The binding site on the target, a response regulator from Alphaproteobacteria, posed a problem of mixed chemistry. Nonpolar side chains shared a largely helical surface with acidic ones, so a binder had to cover the former without leaving the latter buried and unpaired. All structures and binding effects described here were computed, and none was measured experimentally.

Target sequence: MTSEETRAEAPGGADCVLVAEGEVLIRMVIAQYLRDCGYKVIEAATTDEAVAVLEHPDFSVQVVLSDAEMRGRLDGFGFAQWVRQHKPGLPVILVGSPVRAAEAAADLCDDGPMVEKPYEPQIVVDRIRRLLAARPRPK

Starting sequence of the 94-residue minibinder: SEEREVVQEYMGEFEEKAADLLEEVAEDPDMTLEEAREILEEIAEEILEEFEEEIEELFDEEEAEEAIQLFEQVMKIMFAMWERRFRRVIEANQ

Backbone model:
């Protein structure tokens, strides 16, 4: 077996993850983690930036890792819905905490991107619980 | 922000010590993942204590608490990254 066959296992370059996270230090660490395991990473600090990346013809994104609490015209939930509508088949991993983001990044490194990753129902439930907990109590 | 600069400084200190530990892991065929993790935990605890002490001296209570929470979140991620690197090296030595 030639070394060409081994190198051909990664034809056309590494898979690309779009990391959408507003906190610069968390985004840097997650992006570096993914790059260390062989991904290309495009970083977005807002949902507006994330949408611009996905609409750009020169970028090919294989999976999106997005914080639920994003800033921009859309929040993270709205961004995930936008991706489902405009980029069907593009997996979106929506996370509600840095620990969950690290777990998702580790899964991507260990298992690789999936064509369709499930929308995380627990993240939606956790957001609803946080919104209910933040409401003023009835007087 | 000024508190983020302090966070980034201590991130660098952790990275440096973790990289030194990785070299020890690579050179010691008897090192187990559990032993490497325990050493990394000690490193993280010492750095967090130093960080908390400095941040509380430099900033008010609210700013310091926000910076401490951010650093704890960053440290959890960095710890997981380094533990994965240690695992890969230890498994390669087997």
């Amino acid at each position: 077996m030639t070394s060409e066959e081994t190198r051909a296992e990664a034809p056309g370059g590494a898979d690309c993850v779009l990391v959408a996270e507003g906190e610069v230090l968390i985004r840097m660490v997650i992006a570096q983690y993914l790059r260390d395991c062989g991904y290309k990473v495009i970083e977005a600090a807002t949902t507006d930036e994330a949408v611009a990346v996905l609409e750009h013809p020169d970028f090919s994104v294989q999976v999106v890792l997005s914080d639920a609490e994003m800033r921009g015209r859309l929040d993270g939930f709205g961004f995930a819905q936008w991706v489902r509508q405009h980029k069907p088949g593009l997996p979106v991993i929506l996370v509600g905490s840095p620990v969950r983001a690290a777990e998702a990044a580790a899964d991507l490194c260990d298992d690789g991107p999936m064509v369709e990753k499930p929308y995380e129902p627990q993240i939606v439930v956790d957001r609803i619980r946080r919104l209910l907990a933040a409401r003023p109590r009835p007087k | 922000s000024e508190e983020r600069e302090v966070v980034q400084e201590y991130m660098g200190e952790f990275e440096e010590k973790a990289a030194d530990l990785l070299e020890e892991v690579a050179e010691d065929p008897d090192m187990t993942l559990e032993e490497a993790r325990e050493i990394l935990e000690e490193i993280a605890e010492e750095i967090l204590e130093e960080f908390e002490e400095e941040i509380e001296e430099l900033f008010d209570e609210e700013e310091a608490e926000e910076a401490i929470q951010l650093f704890e979140q960053v440290m959890k991620i960095m710890f997981a990254m380094w533990e994965r690197r240690f695992r890969r090296v230890i498994e390669a030595n087997q």

Initially, the binder's first helix lay against target Leu25, with binder Arg4 forming a salt bridge to target Glu23. Its third helix crossed target Ile26, Val29, Tyr33, Pro98 and Ala102, and its Arg84 and Arg85 paired with target Asp110 and Asp36, respectively. Each variant was compared with the parent sequence, meaning the best design up to that point, and all mutations were in the binder.

The variant with isoleucine in place of Val7 and glycine in place of Ala19, both in the first helix, was predicted to bind the target better. Ile7 rested on target Leu25 as valine had, perhaps covering it more fully, while position 19 made no stable contact in either form. The binder shifted, and its Lys76 reached target Val99. Neither mutation could be credited alone, and both were carried forward.

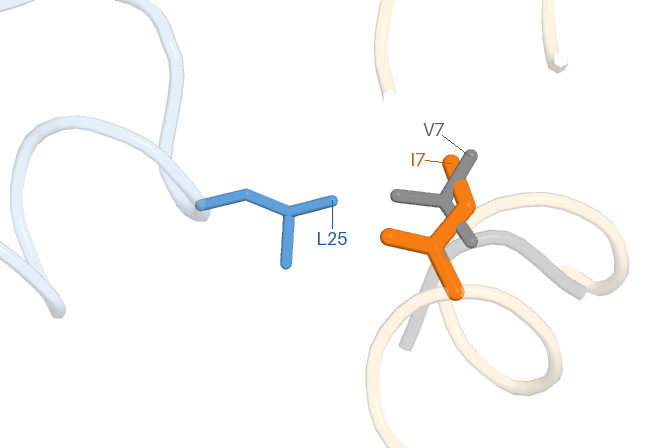
Isoleucine in place of Val7 beside target Leu25, with the old side chain in gray, the new one in orange and target residues in blue. The close-ups each come from a single predicted structure, whose polar contacts are dashed; a bond that most other predictions lack is treated as absent in the text.

For tyrosine in place of Leu70 with histidine in place of Arg84, both in the third helix, the predicted outcome was a large loss of affinity. Arg84 had formed salt bridges to target Asp107 and Asp110 and a hydrogen bond to the backbone of target Ala106. The shorter, mostly neutral histidine hydrogen-bonded to target Tyr33 and Asp110 but made no salt bridge. Tyr70 kept target Leu25 and lost target Glu23, so either mutation may have contributed.

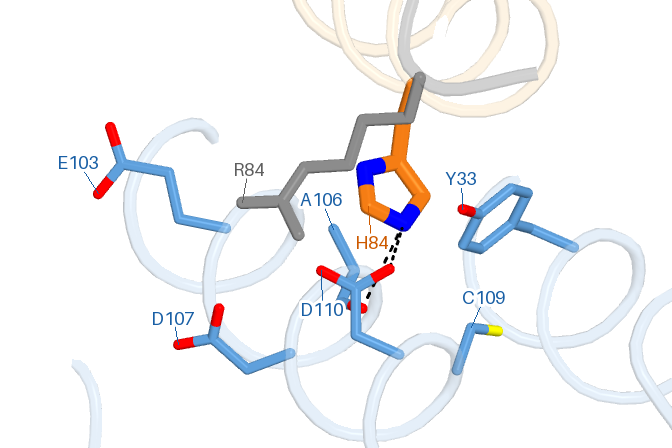
Histidine in place of Arg84, with target Tyr33, Ala106, Asp107 and Asp110.

Tyrosine in place of both Arg4 and Arg84 sharply lowered predicted binding. Tyr4 hydrogen-bonded to target Glu23 and lay against target Val24 and Leu25, while Tyr84 met target Tyr33 and Ala106. The rings supplied packing, but the salt bridges of both arginines were gone, and binder Lys76 and Ile77 lost target Val99 and Ala102, respectively.

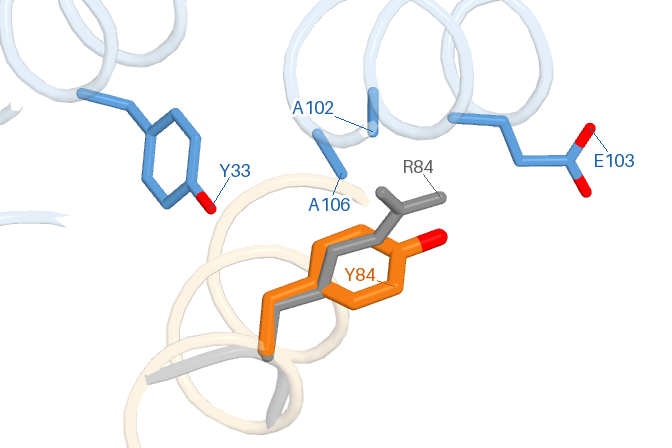
Tyrosine in place of Arg84 near target Tyr33 and Ala106, with the old binder superimposed on the new pose.

With methionine in place of Leu70, binding was expected to be reduced. Both side chains touched target Glu23 and Leu25, and although the pose moved, the contacts did not explain the loss.

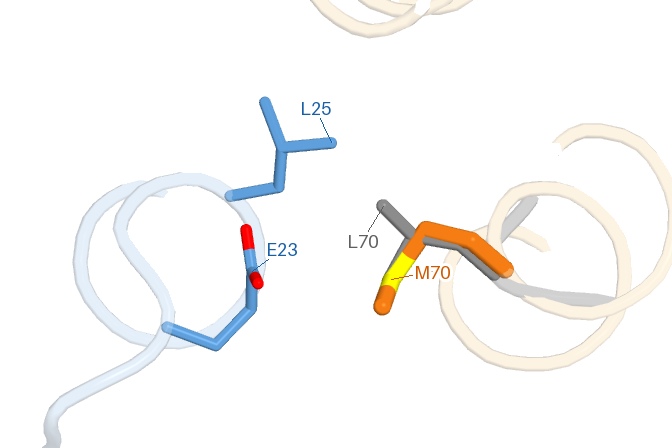
Methionine in place of Leu70, with target Glu23 and Leu25.

The prediction for proline in place of Arg4 with threonine in place of Arg84 was a large loss. No reliable binding arrangement emerged, so new contacts could not be assigned. Both mutations removed a positive charge near a target carboxylate, and proline may also have disturbed the start of the first helix.

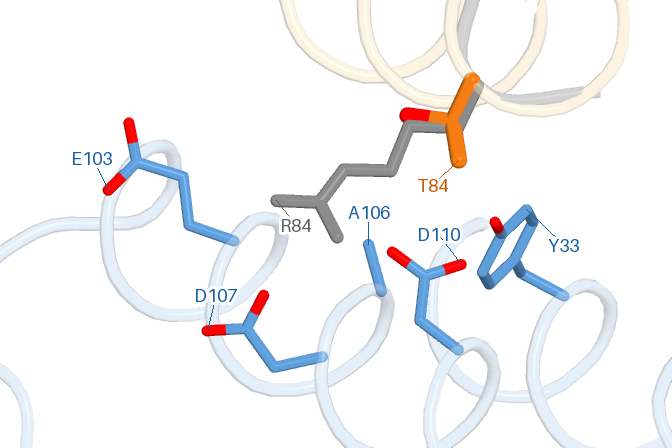
Threonine in place of Arg84 near target Ala106, Asp107 and Asp110, with the variant superimposed on the parent's pose.

The variant with leucine in place of Arg4 and glutamine in place of Arg84 was predicted to lose much of the parent's affinity. Leu4 still lay on target Leu25 but offered no polar group to target Glu23. In the shifted complex, Gln84 touched only target Tyr33, suggesting that a neutral amide was a poor substitute for arginine beside the aspartates.

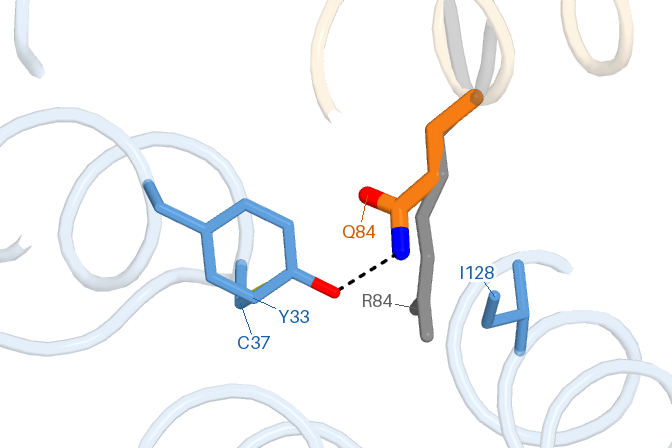
Glutamine in place of Arg84 near target Tyr33, Cys37 and Ile128, with the old binder superimposed on the new pose.

The variant with phenylalanine in place of Gln8 and tyrosine in place of Val74 bound far worse in the model. Gln8 had rested on target Leu25, and Val74, in the third helix, had grazed target Leu25, Ile26 and Val29. The variant could not be placed with confidence; the added rings may have crowded this patch.

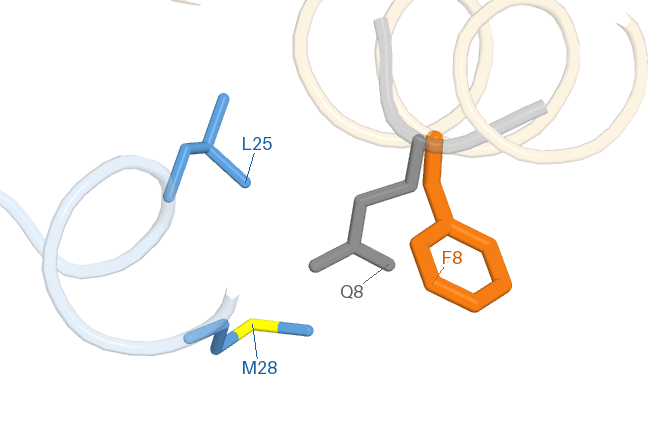
Phenylalanine in place of Gln8 near target Leu25 and Met28, with the variant superimposed on the parent's pose.

For tyrosine in place of Arg4 with isoleucine in place of Arg84, the computed outcome was a large loss of affinity. Tyr4 again hydrogen-bonded to target Glu23, whereas Ile84 retained only nonpolar contact with target Ala106. A new hydrogen bond from binder Arg88 to the backbone of target Cys109 apparently did not offset the missing salt bridges.

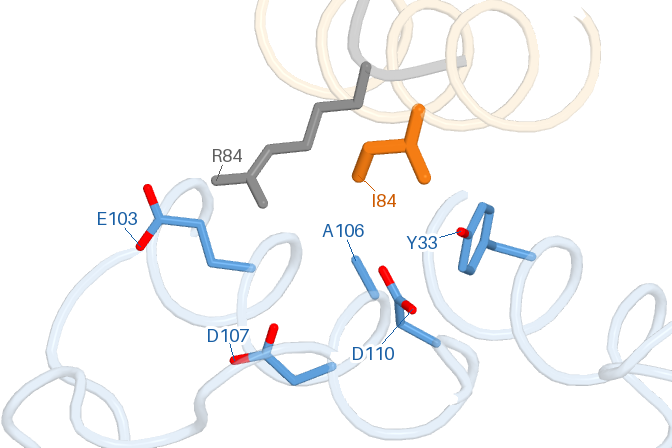
Isoleucine in place of Arg84, with target Tyr33, Ala106, Asp107 and Asp110.

Histidine in place of Arg4 raised predicted binding. It exchanged the salt bridge to target Glu23 for a hydrogen bond and stayed on target Leu25, while the binder shifted and its Lys76 left target Val99. A compact polar ring may have suited this meeting of acidic and nonpolar surface. Since Arg4 proved replaceable, the earlier paired losses pointed more toward Arg84, without proving it responsible. His4 entered the parent sequence.

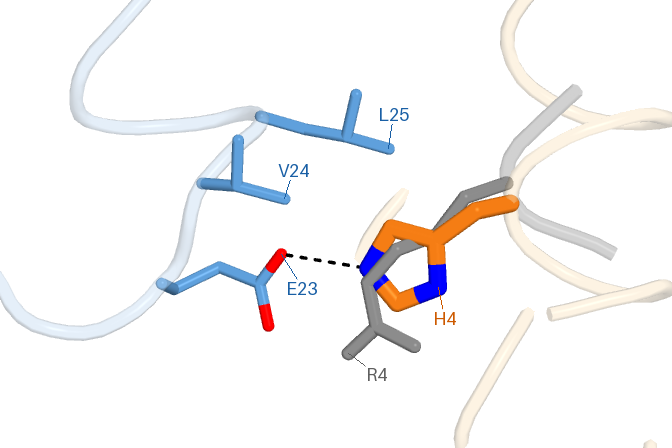
Histidine in place of Arg4, with target Glu23, Val24 and Leu25.

With leucine in place of Ile7 and phenylalanine in place of Gln8, modelled binding was greatly reduced. Leu7 maintained contact with target Leu25, but Phe8 only brushed target Leu25 and Met28. Binder Met11 gained target Leu25 as binder Val74 lost it. Both variants containing Phe8 had fared badly, suggesting a poor fit for the ring, though it was never tested alone.

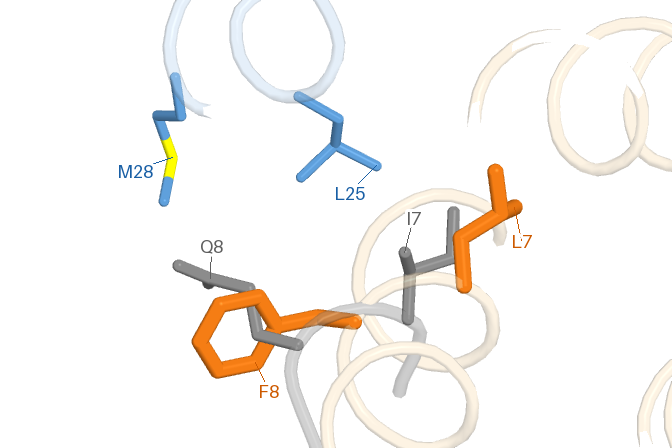
Phenylalanine in place of Gln8 and leucine in place of Ile7, with target Leu25 and Met28.

The prediction for lysine in place of Arg88, late in the third helix, was essentially no change. Arginine had only skimmed target Asp36 and lysine made no lasting contact, so there was probably little to lose in this parent. Arg88 was retained.

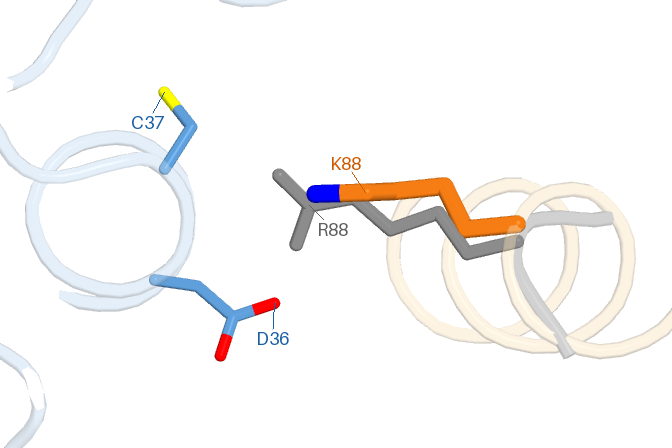
Lysine in place of Arg88, with target Asp36 and Cys37.

The variant with isoleucine in place of Met11, in the first helix, was expected to lose affinity. Methionine had lightly touched target Leu25 and Val29, and isoleucine lightly touched target Met28 and Val29. Although the third helix gained some contacts, binder Val74 lost target Leu25, binder Ile77 lost target Val29, and His4 no longer hydrogen-bonded to target Glu23. The shorter, branched side chain may have seated the helices less well.

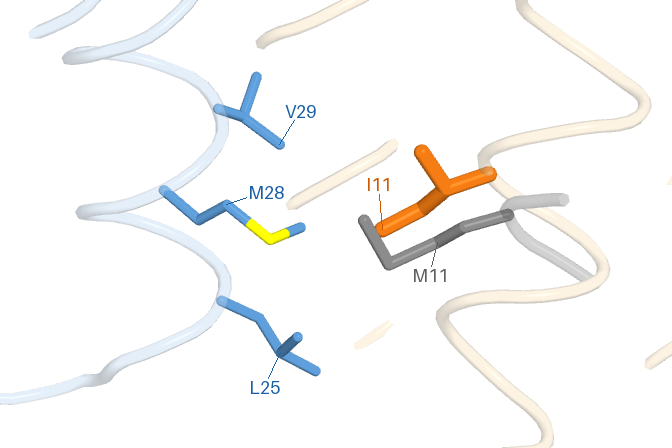
Isoleucine in place of Met11, with target Leu25, Met28 and Val29.

The variant with lysine in place of Arg84 and asparagine in place of Arg85 was predicted to bind far worse. In this parent, Arg84 lay against target Tyr33 and Cys109 without a salt bridge, and Lys84 actually gained one to target Asp110. Asn85, however, lost the pairing with target Asp36 and scarcely reached target Tyr33. That loss may have mattered more, but the mutations were not separated.

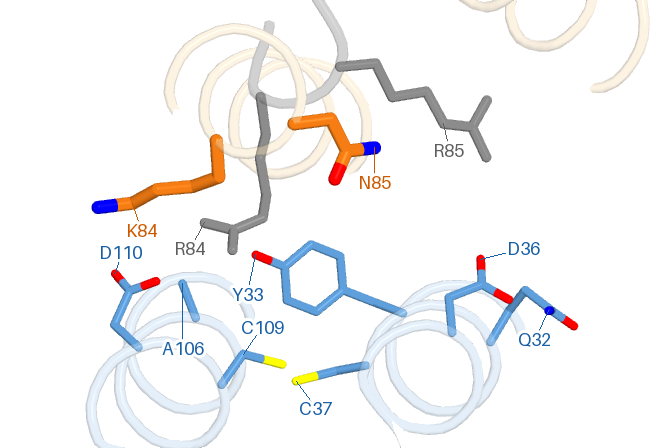
Lysine in place of Arg84 and asparagine in place of Arg85, with target Tyr33, Asp36, Ala106 and Asp110.

For glycine in place of Ala80 with leucine in place of Met81, both in the third helix, the predicted outcome was a gain of affinity. Position 80 gave up a marginal contact with target Tyr33. Position 81 kept Tyr33 and exchanged target Gln32 for Ala102, a more natural partner for a hydrocarbon side chain. As the binder resettled, its Met11, Gln73 and Lys76 gained target Leu25, Ile26 and Val99, respectively, while its Leu70, Val74 and Ile77 each gave up some packing. The pair, whose separate effects were unresolved, was carried forward.

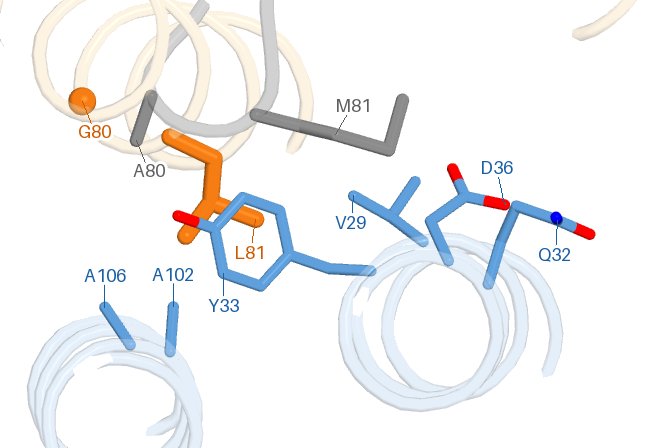
Leucine in place of Met81 and glycine in place of Ala80, with target Gln32, Tyr33 and Ala102.

Methionine in place of Gln8 with tyrosine in place of Arg85 lowered computed binding. In an altered pose, Met8 reached beyond target Leu25 to Ile128, Arg129 and Leu132. Tyr85 traded the salt bridge to target Asp36 for a hydrogen bond and added target Pro113 and Tyr119. Binder Arg84 and Arg88 lost their salt bridges to target Asp110, so the wider contact seemed to come at the expense of charge pairing.

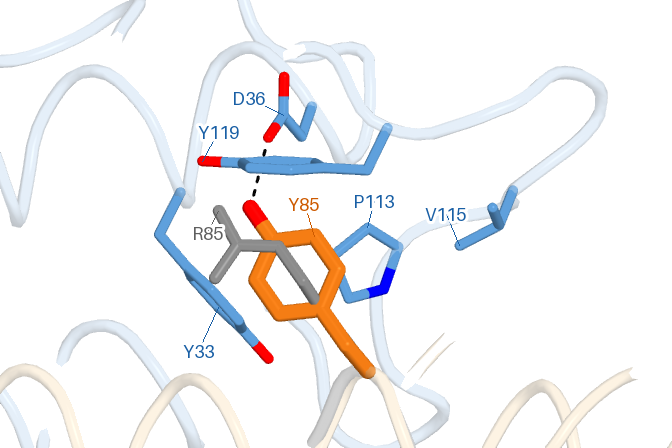
Tyrosine in place of Arg85 near target Tyr33, Asp36, Pro113 and Tyr119, with the old binder superimposed on the new pose.

With methionine in place of Gln73 and tryptophan in place of Arg84, binding was expected to be much reduced. Position 73, in the third helix, moved from target Ile26 to Pro98. Trp84 lay against target Tyr33, Ala106 and Asp110, but could not reproduce the parent's salt bridges to target Asp107 and Asp110. Covering a carboxylate without balancing its charge was a plausible cost.

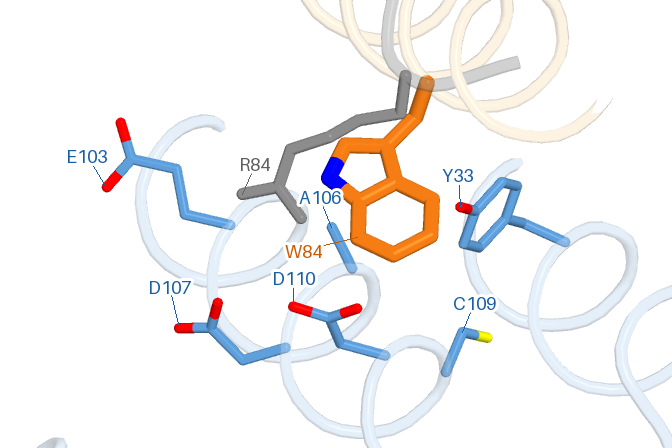
Tryptophan in place of Arg84, with target Tyr33, Ala106, Asp107 and Asp110.

The prediction for glutamate in place of Met11 with methionine in place of Arg85 was a large loss. Met11 had packed against target Leu25, whereas Glu11 brought a charge to that nonpolar patch and only grazed target Leu25 and Val29. Met85 kept target Tyr33 but lost the salt bridge to Asp36, and binder His4 lost its hydrogen bond to target Glu23. Both mutations plausibly mismatched their surroundings.

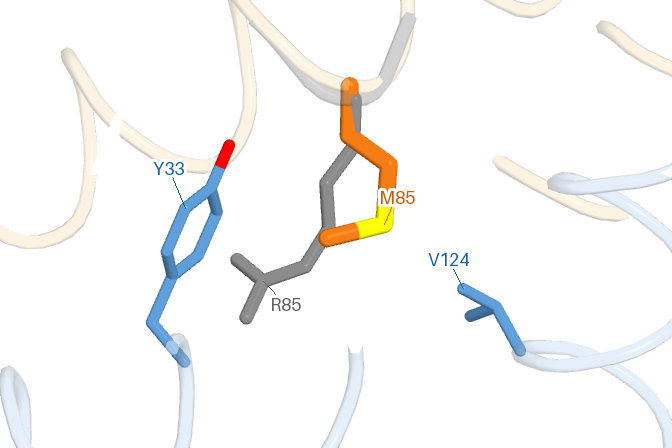
Methionine in place of Arg85 near target Tyr33 and Val124, with the old binder superimposed on the new pose.

The best design overall carried histidine in place of Arg4, isoleucine in place of Val7, glycine in place of Ala19 and Ala80, and leucine in place of Met81. It was predicted to bind far better than the starting design, with a confidently modelled interface.

Final sequence: SEEHEVIQEYMGEFEEKAGDLLEEVAEDPDMTLEEAREILEEIAEEILEEFEEEIEELFDEEEAEEAIQLFEQVMKIMFGLWERRFRRVIEANQ

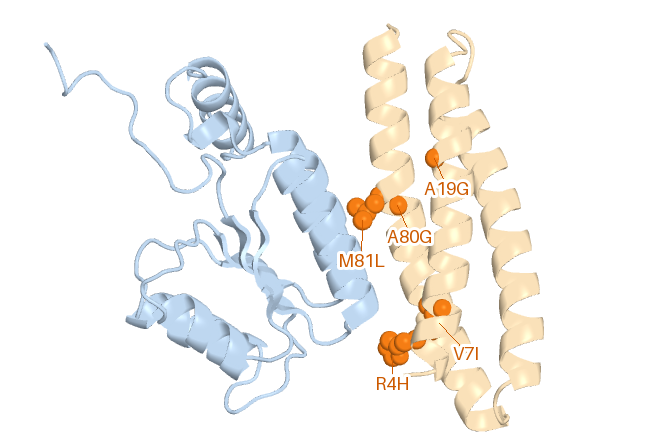
The final complex, with the target in pale blue, the binder in pale orange and side chains that differ from the start as orange spheres.

Taken together, the predictions favored a nonpolar center flanked by polar partners for the target's acids. At one end, they favored binder His4 hydrogen-bonded to target Glu23, Leu70 against that same residue, and Ile7, Gln8 and Met11 around target Leu25. In the middle, they favored aliphatic side chains, with binder Ile77, Met78 and Leu81 together covering target Ile26, Val29, Tyr33, Pro98, Val99 and Ala102, assisted by binder Gln73 and Lys76. At the other end, they favored binder Arg84 facing target Asp107 and Asp110, and Arg85 facing target Asp36. Binder Arg88 also reached target Tyr33 and Asp110 in the final model, although lysine had been tolerated there in an earlier parent.

The predictions disfavored methionine at binder position 70 and isoleucine at 11, each tested alone. They also disfavored every variant that replaced Arg84 or Arg85, put an aromatic ring at 8, 70 or 74, or introduced an acid at 11, although each of these included a second mutation that could have shared the blame.